A tyrosine on a helix near the target's C-terminus stood at the centre of the binding site, offering both an aromatic ring to pack against and a hydroxyl for hydrogen bonding. The target was a bacterial ester cyclase, possibly one domain of it, and the binder was a nanobody. Every statement about binding here came from a predicted interface, with structures and outcomes alike computed rather than measured.

Target sequence: MMSSSRNAEIVRDYHERVWVLDDLTAIDEHWSPSASVAVTGFDSSTLDAIRADAERYRGAFIDVDAQILDIIAEGDKVALHWRTSGRHVGPYGSVGATGRVITMEGMDIFRLADGLIVDCQSLWDGLSVYEQLGVLQYPE

Starting nanobody: QLQLVESGGGLVQAGGSMRLSCAASGSIGGYLTGWHRQAPGKQRELVAAIFDEKIYYDDSVKGRFTISRDNTKNTVYLQMNSLKVEDTAVYYCARENVYGPSFLYWGQGTQVTVSS

In silico complex, binder last:
Amino acid sequence: MMSSSRNAEIVRDYHERVWVLDDLTAIDEHWSPSASVAVTGFDSSTLDAIRADAERYRGAFIDVDAQILDIIAEGDKVALHWRTSGRHVGPYGSVGATGRVITMEGMDIFRLADGLIVDCQSLWDGLSVYEQLGVLQYPE
Amino acid sequence: QLQLVESGGGLVQAGGSMRLSCAASGSIGGYLTGWHRQAPGKQRELVAAIFDEKIYYDDSVKGRFTISRDNTKNTVYLQMNSLKVEDTAVYYCARENVYGPSFLYWGQGTQVTVSS
């Protein structure tokens, strides 16, 4: 039986390798090939889309500081509370480089089976990112 | 599958007005909707964006363009007034999630041509 503390170690290693070490091979190592990611209000994504999203973020920001604020494991689930900062130097969505430093914070709930991530529910405040980049503001 | 359909483009004389519509196949709540344009030989640029009450305009269009939405019709509008020849471009509607992994989804575009 895979323990919840082992599952937490897997998620911690995945997060650190992708976001601190810029090692995207961790995606192939830790995720089930058939895994999905769900975002509130969107359809599930495939593993290729997860990789593409990580690549877009790493291309948009440098000097990235990725922190785990809390990690909680129970049963087959791991909840991760994270904060990431970076300097905007490449395209983020349709917004070209601004040079601004932004901070984002979010949460993921991973589900694991046999030591592999099989799905994830992800939520973070991307609206705050656009506000920090100077794109969205209340009307004058 | 999600669909975005732009309409309202065409030929207009400088100083004229035009309204573009971006109809979505589903709810527009919880998404950032943007109007982008691409002039010949230029990169695609963000012109205006809306999320609920929050709005963005590029400096080149402030005071002339107005973005708005109608949630009951799942439609975002771009009212373009005092059009200039340099506003000539293909205008694209785009939508993205702002609460998680971001996948920018594009409509097919509508041509706006401003003649002098």

Residues are numbered sequentially along each chain, not by an antibody scheme. The central tyrosine, target Tyr130, was met by the binder's Leu32 from CDR1 and Glu96 and Val98 from CDR3. CDR2 lay along the target's tail, Val135 to Tyr138, while CDR1 and CDR3 shared target Phe42 on a separate loop. Each trial mutated the best design so far, the incumbent, and was compared with it.

Trial 1 changed Tyr31 to Arg in CDR1, and predicted binding stayed about the same. The tyrosine had hydrogen bonded to the backbone of target Gly41 and rested against Phe42. Arginine kept only the packing, while binder Glu96 gained a salt bridge to target Arg56 and binder Gly100 a backbone bond to target Trp124. These gains may have offset the loss. The incumbent stayed.

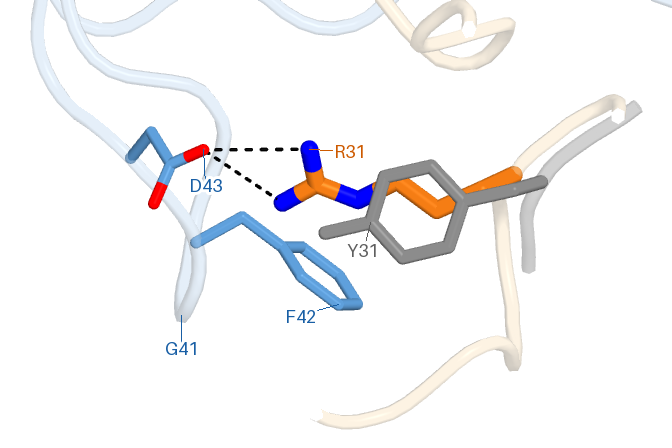
Tyr31 to Arg near target Gly41, Phe42 and Asp43, with the old side chain gray, the new one orange and target residues blue. Each close-up shows one of several predicted models, with close polar atoms joined by dashes; the text goes by what most predictions agree on, which may be fewer bonds.

In trial 2, Glu96 to Phe in CDR3 made the modelled interaction weaker. Glutamate had both touched target Tyr130 and hydrogen bonded to it. A phenyl ring cannot replace that bond, which may explain the result, although the variant could not be placed reliably on the target.

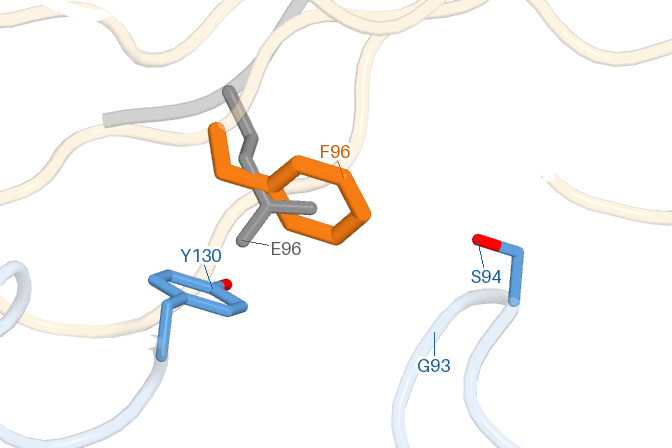
Glu96 to Phe beside target Gly93, Ser94 and Tyr130.

Trial 3 took Tyr56 to Arg in CDR2, and the variant was predicted to bind more weakly. The tyrosine ring had lain against target Val135. No dependable arrangement emerged for the mutant, but a flexible, charged side chain is plausibly a poorer cover for a nonpolar valine.

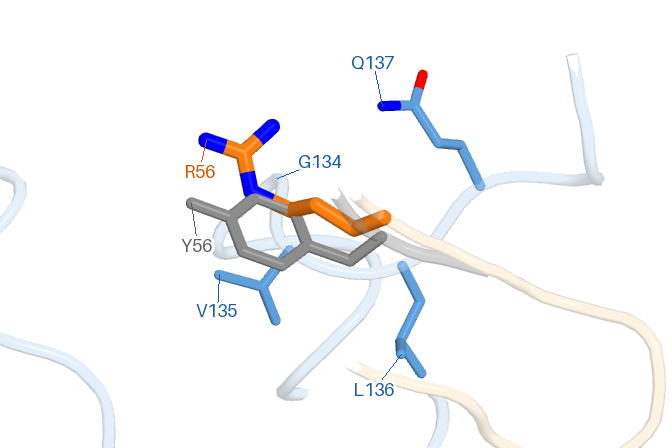
Tyr56 to Arg along target Gly134 to Gln137.

Trial 4 paired Tyr31 to Leu with Ala49 to Arg in CDR2, leaving the modelled interface about as good as before. Leucine still leaned on target Phe42. Alanine had only grazed target Leu136, whereas arginine reached Tyr130 and hydrogen bonded to Ser94. Binder His36 lost its own contact with that serine, so the new interactions may have merely replaced old ones. Neither mutation was kept.

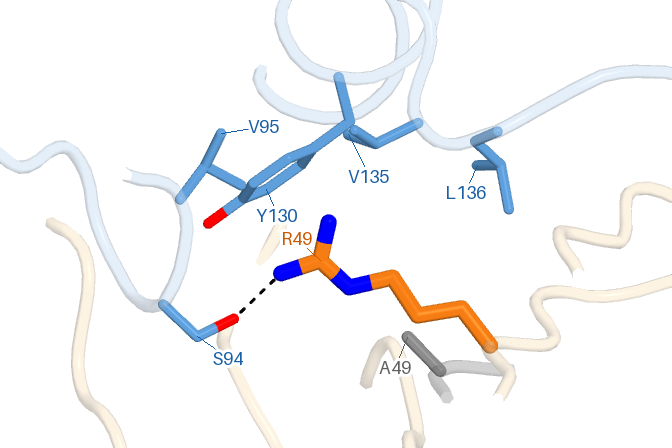
Ala49 to Arg among target Ser94, Tyr130 and Leu136.

With Leu32 to Val and Phe51 to Leu in trial 5, the modelled interface deteriorated. Leu32 had touched target Tyr130 and Leu136, and Phe51, in CDR2, target Leu127 and Leu136. Shrinking both may have left this hydrophobic patch underfilled, though the new complex was too uncertain to show it.

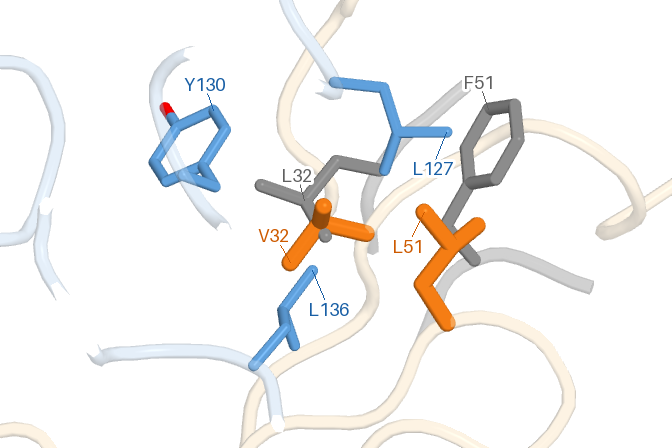
Leu32 to Val and Phe51 to Leu facing target Leu127, Tyr130 and Leu136.

Trial 6 combined Tyr56 to Trp with Glu96 to Arg, and predicted binding weakened. The original residues had engaged target Val135 and Tyr130 respectively, and their replacements could not be located with confidence. Losing glutamate again accompanied a decline, but the charge reversal could not be separated from the larger ring.

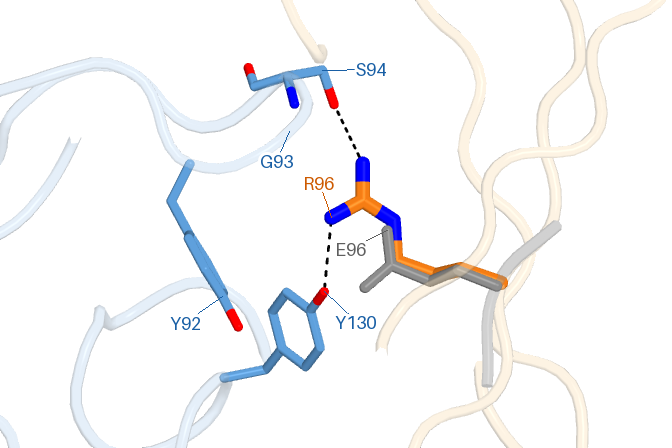
Glu96 to Arg near target Tyr92, Ser94 and Tyr130.

Tyr31 to Trp and Val98 to Ser came together in trial 7, and the modelled interaction got weaker. Valine had nestled against target Gly126, Leu127 and Tyr130, its backbone bonding to the start of their helix. Small, polar serine would probably cover this surface poorly, but the variant had no trustworthy pose and tryptophan may have contributed.

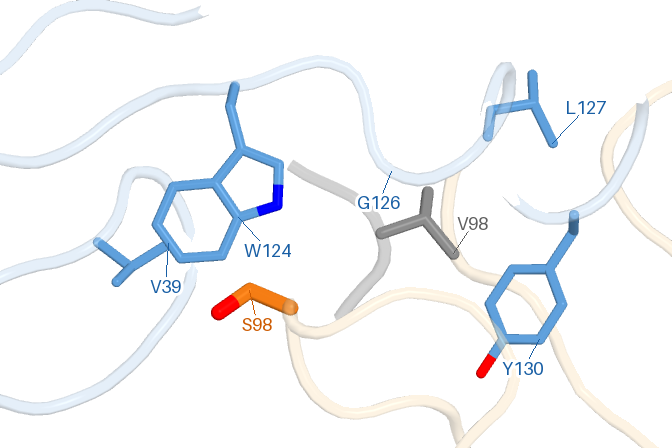
Val98 to Ser, laid onto the earlier design's pose, with target Gly126, Leu127 and Tyr130.

Trial 8 changed Phe103 to Asp in CDR3, and the design was predicted to bind far more tightly. Phenylalanine had rested on target Ser45, while aspartate only brushed Phe42, too little to explain the gain directly. Elsewhere, binder Leu46, Tyr99 and Pro101 gained packing with target Val135, Trp124 and Tyr92 respectively, and binder Tyr31 left target Phe42. Removing a bulky ring may have let the loop settle better. This variant became the incumbent.

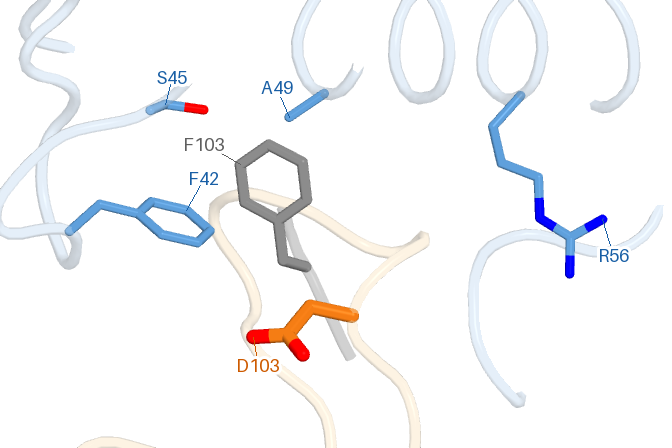
Phe103 to Asp near target Phe42, Ser45 and Arg56.

In trial 9, Ser102 to Gln in CDR3 made little difference to predicted binding. In the new incumbent, serine hydrogen bonded to target Asp53 through both backbone and side chain. The longer glutamine only skimmed target Asp53 and Phe42, and the contacts did not explain why this cost so little. Serine was retained.

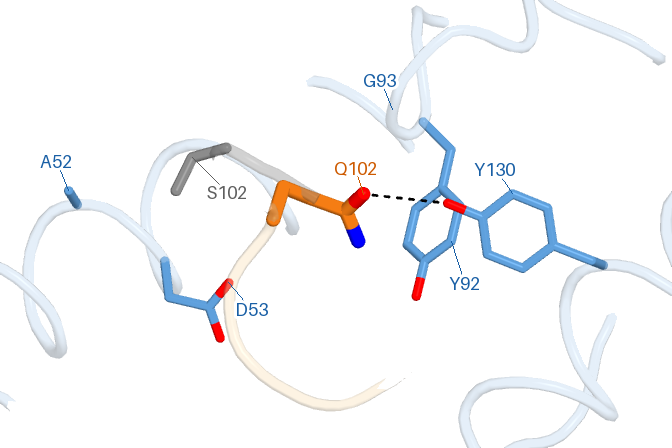
Ser102 to Gln beside target Ala52, Asp53 and Tyr92.

Trial 10 joined Tyr56 to Arg with Pro101 to Asp in CDR3, and the modelled interface deteriorated sharply. Arginine kept the contact with target Val135 and bonded to the backbone of Gly134. Proline had packed against target Tyr57 and Tyr92, whereas aspartate bonded to Ser44 and sat near the like charge of Asp53. Binder Ser102 also lost its backbone bond to that target aspartate. Repulsion and lost packing were plausible causes, though Arg56 alone had already been unfavorable in the starting binder.

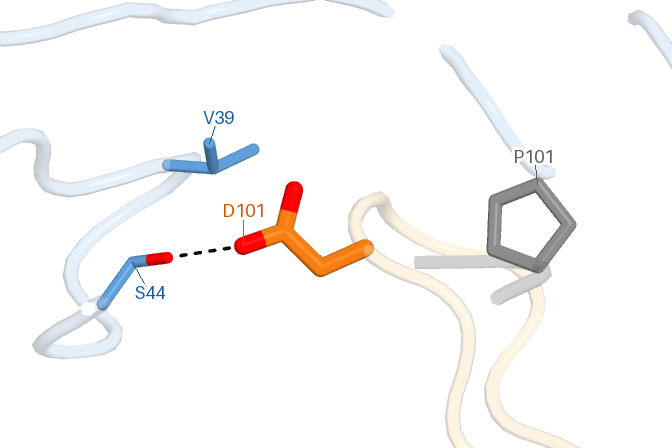
Pro101 to Asp, with the old binder laid onto the new pose, near target Val39 and Ser44.

Trial 11 introduced Gly100 to Arg and Pro101 to Tyr, and the modelled interaction got stronger. Glycine had hardly reached the target, but arginine formed a salt bridge with its Asp53 and a hydrogen bond with Ser45. Tyrosine preserved the packing with target Tyr57 and Tyr92, added Asp53, and bonded through its backbone to Arg56. Binder Tyr31 and Tyr99 also closed on target Phe42. Complementing the acid while covering the rings probably helped, and both mutations were carried forward.

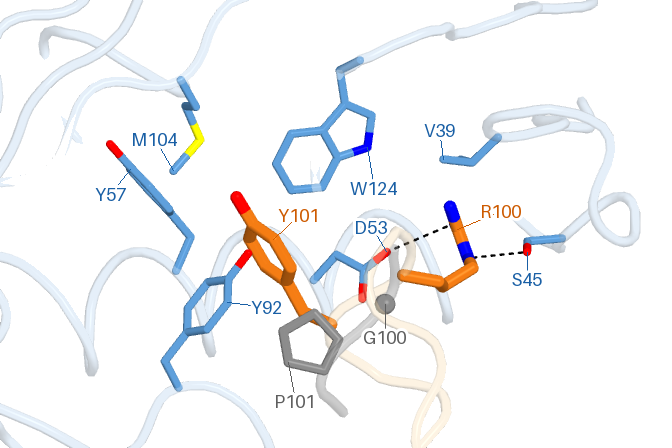
Gly100 to Arg and Pro101 to Tyr with target Ser45, Asp53, Tyr57 and Tyr92.

After Val98 to Leu and Tyr99 to Phe in trial 12, the nanobody was predicted to bind much more weakly. Leucine touched the same helix residues as valine. Phenylalanine kept tyrosine's contacts with target Thr40, Phe42, Trp124 and Gly126, and added Asp125. The contacts did not account for the decline, so valine's shape or tyrosine's hydroxyl may have mattered in subtler ways.

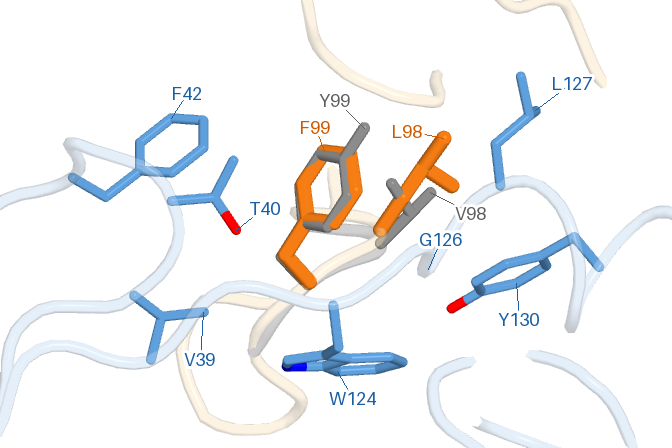
Val98 to Leu and Tyr99 to Phe against target Phe42, Trp124, Leu127 and Tyr130.

Trial 13 tried Val98 to Thr with Tyr99 to Phe, and predicted binding fell steeply. Threonine, similar to valine in shape but polar, made a backbone bond to target Gly126 and lost Leu127. Phenylalanine lost the backbone bond to target Trp124, and binder Leu46, Phe51 and Trp106 shed contacts too. Phe99 was common to this trial and the previous one, which cast suspicion on the missing hydroxyl without isolating it.

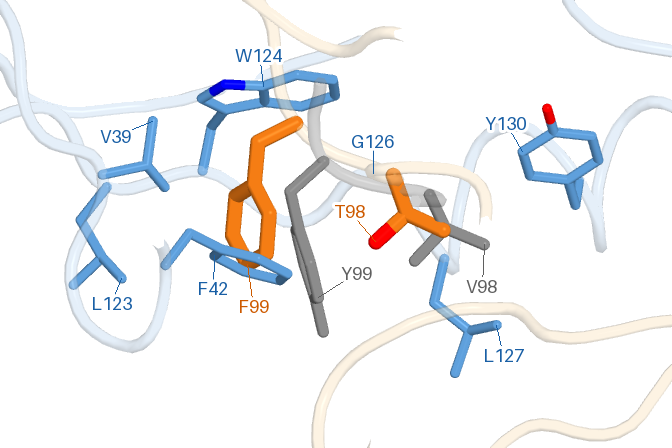
Val98 to Thr and Tyr99 to Phe near target Val39, Phe42, Trp124 and Gly126.

Gly30 to Glu and Tyr31 to Lys, both in CDR1, weakened the modelled interaction in trial 14. Glycine had grazed target Phe42 and tyrosine had packed against it, but neither replacement held a steady contact. Binder Asn97 and Tyr99 lost that ring as well, suggesting that the packing around it had loosened as a whole.

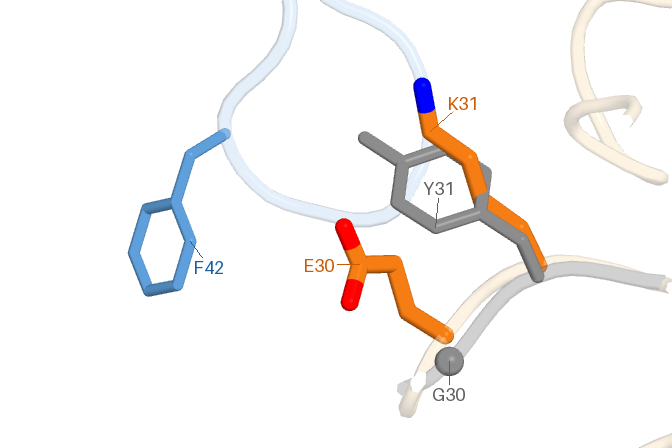
Gly30 to Glu and Tyr31 to Lys beside target Phe42.

Trial 15 changed Ala49 to Glu and, in CDR3, Asn97 to Leu, and the modelled interface deteriorated greatly. Leucine met target Phe42 as asparagine had. Like alanine, glutamate made only glancing contact, but it brought a charge near target Val135 and Leu136, which may have been costly. Binder Phe51 lost target Leu136, and binder Tyr99 its backbone bond to target Trp124. Either mutation could have been responsible.

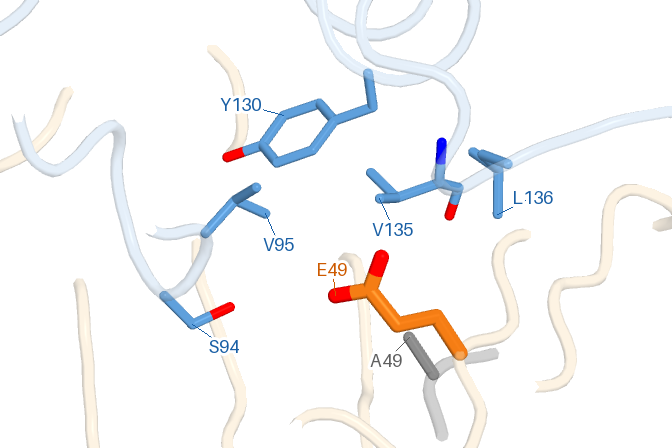
Ala49 to Glu among target Ser94, Tyr130, Val135 and Leu136.

In trial 16, Phe51 to Leu and Ile55 to Trp in CDR2 left predicted binding essentially level. Leucine still covered target Leu127 and Leu136. Tryptophan kept the backbone bond to target Gln137, an interaction that need not depend on the side chain. The salt bridge from binder Lys54 to target Glu131 disappeared without evident net cost, and the incumbent remained.

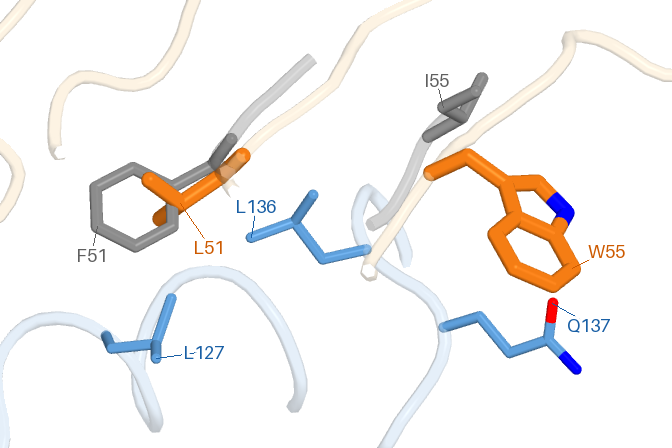
Phe51 to Leu and Ile55 to Trp with target Leu127, Leu136 and Gln137.

Trial 17 brought Tyr31 to Val and Val98 to Glu, and the modelled interaction became far weaker. Tyr31 had covered target Phe42, and Val98 the target helix around Leu127. The variant found no reliable placement, so the reason remained an inference, but a carboxylate would be ill suited to that largely nonpolar helix surface.

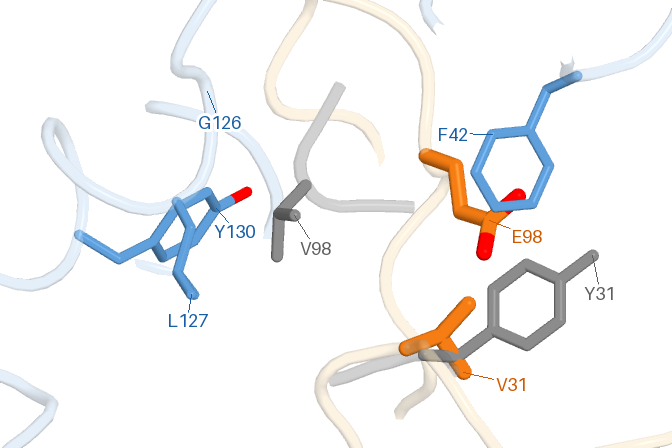
Tyr31 to Val and Val98 to Glu, laid onto the earlier design's pose, with target Phe42, Leu127 and Tyr130.

Trial 18 changed Arg100 to Ser and Tyr101 to Pro, and the variant was predicted to bind more tightly. Serine replaced the salt bridge to target Asp53 with a hydrogen bond. The restored proline packed against target Arg56 and Tyr92, giving up Asp53 and Tyr57, while binder Ser102 gained packing with target Ala52 and Asp53. A compact, stiffer loop may have fitted this helix more closely. The pair was kept.

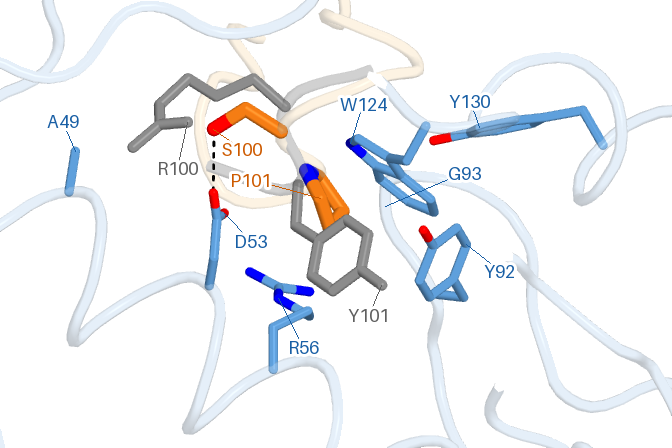
Arg100 to Ser and Tyr101 to Pro near target Asp53, Arg56 and Tyr92.

That variant was the best overall, with a confidently modelled interface, and was predicted to bind far more tightly than the start. Because position 101 had returned to proline, its only net mutations were Gly100 to Ser and Phe103 to Asp.

Final nanobody: QLQLVESGGGLVQAGGSMRLSCAASGSIGGYLTGWHRQAPGKQRELVAAIFDEKIYYDDSVKGRFTISRDNTKNTVYLQMNSLKVEDTAVYYCARENVYSPSDLYWGQGTQVTVSS

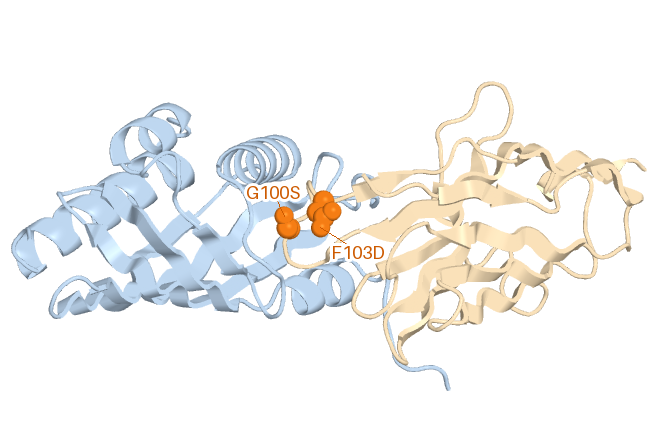
The whole final complex, with the target pale blue, the binder pale orange and the side chains from Gly100 to Ser and Phe103 to Asp as orange spheres.

Against this target, the predictions favored a binder that surrounded Tyr130 and its helix, with a hydrogen-bonding glutamate at binder position 96, a compact nonpolar valine at 98 and leucine at 32. Binder Tyr99 spanned target Phe42 and Trp124, although positions 32, 98 and 99 were only tested in combinations. Along the target's tail, the favored binder offered tyrosine at 56, a hydrophobic side chain at 51 and a backbone bond from 55. Around target Asp53, the models preferred a hydrogen-bond donor at 100 and a ring at 101, best supplied as serine with proline, and aspartate over phenylalanine at 103. Binder positions 31 and 102 tolerated some change.

The predictions disfavored replacing binder Glu96, putting arginine at 56, altering Val98 and Tyr99 together, or shrinking 32 and 51 at once. They also went against variants that uncovered target Phe42, or that placed an acid beside target Asp53 or against the hydrophobic helix and tail.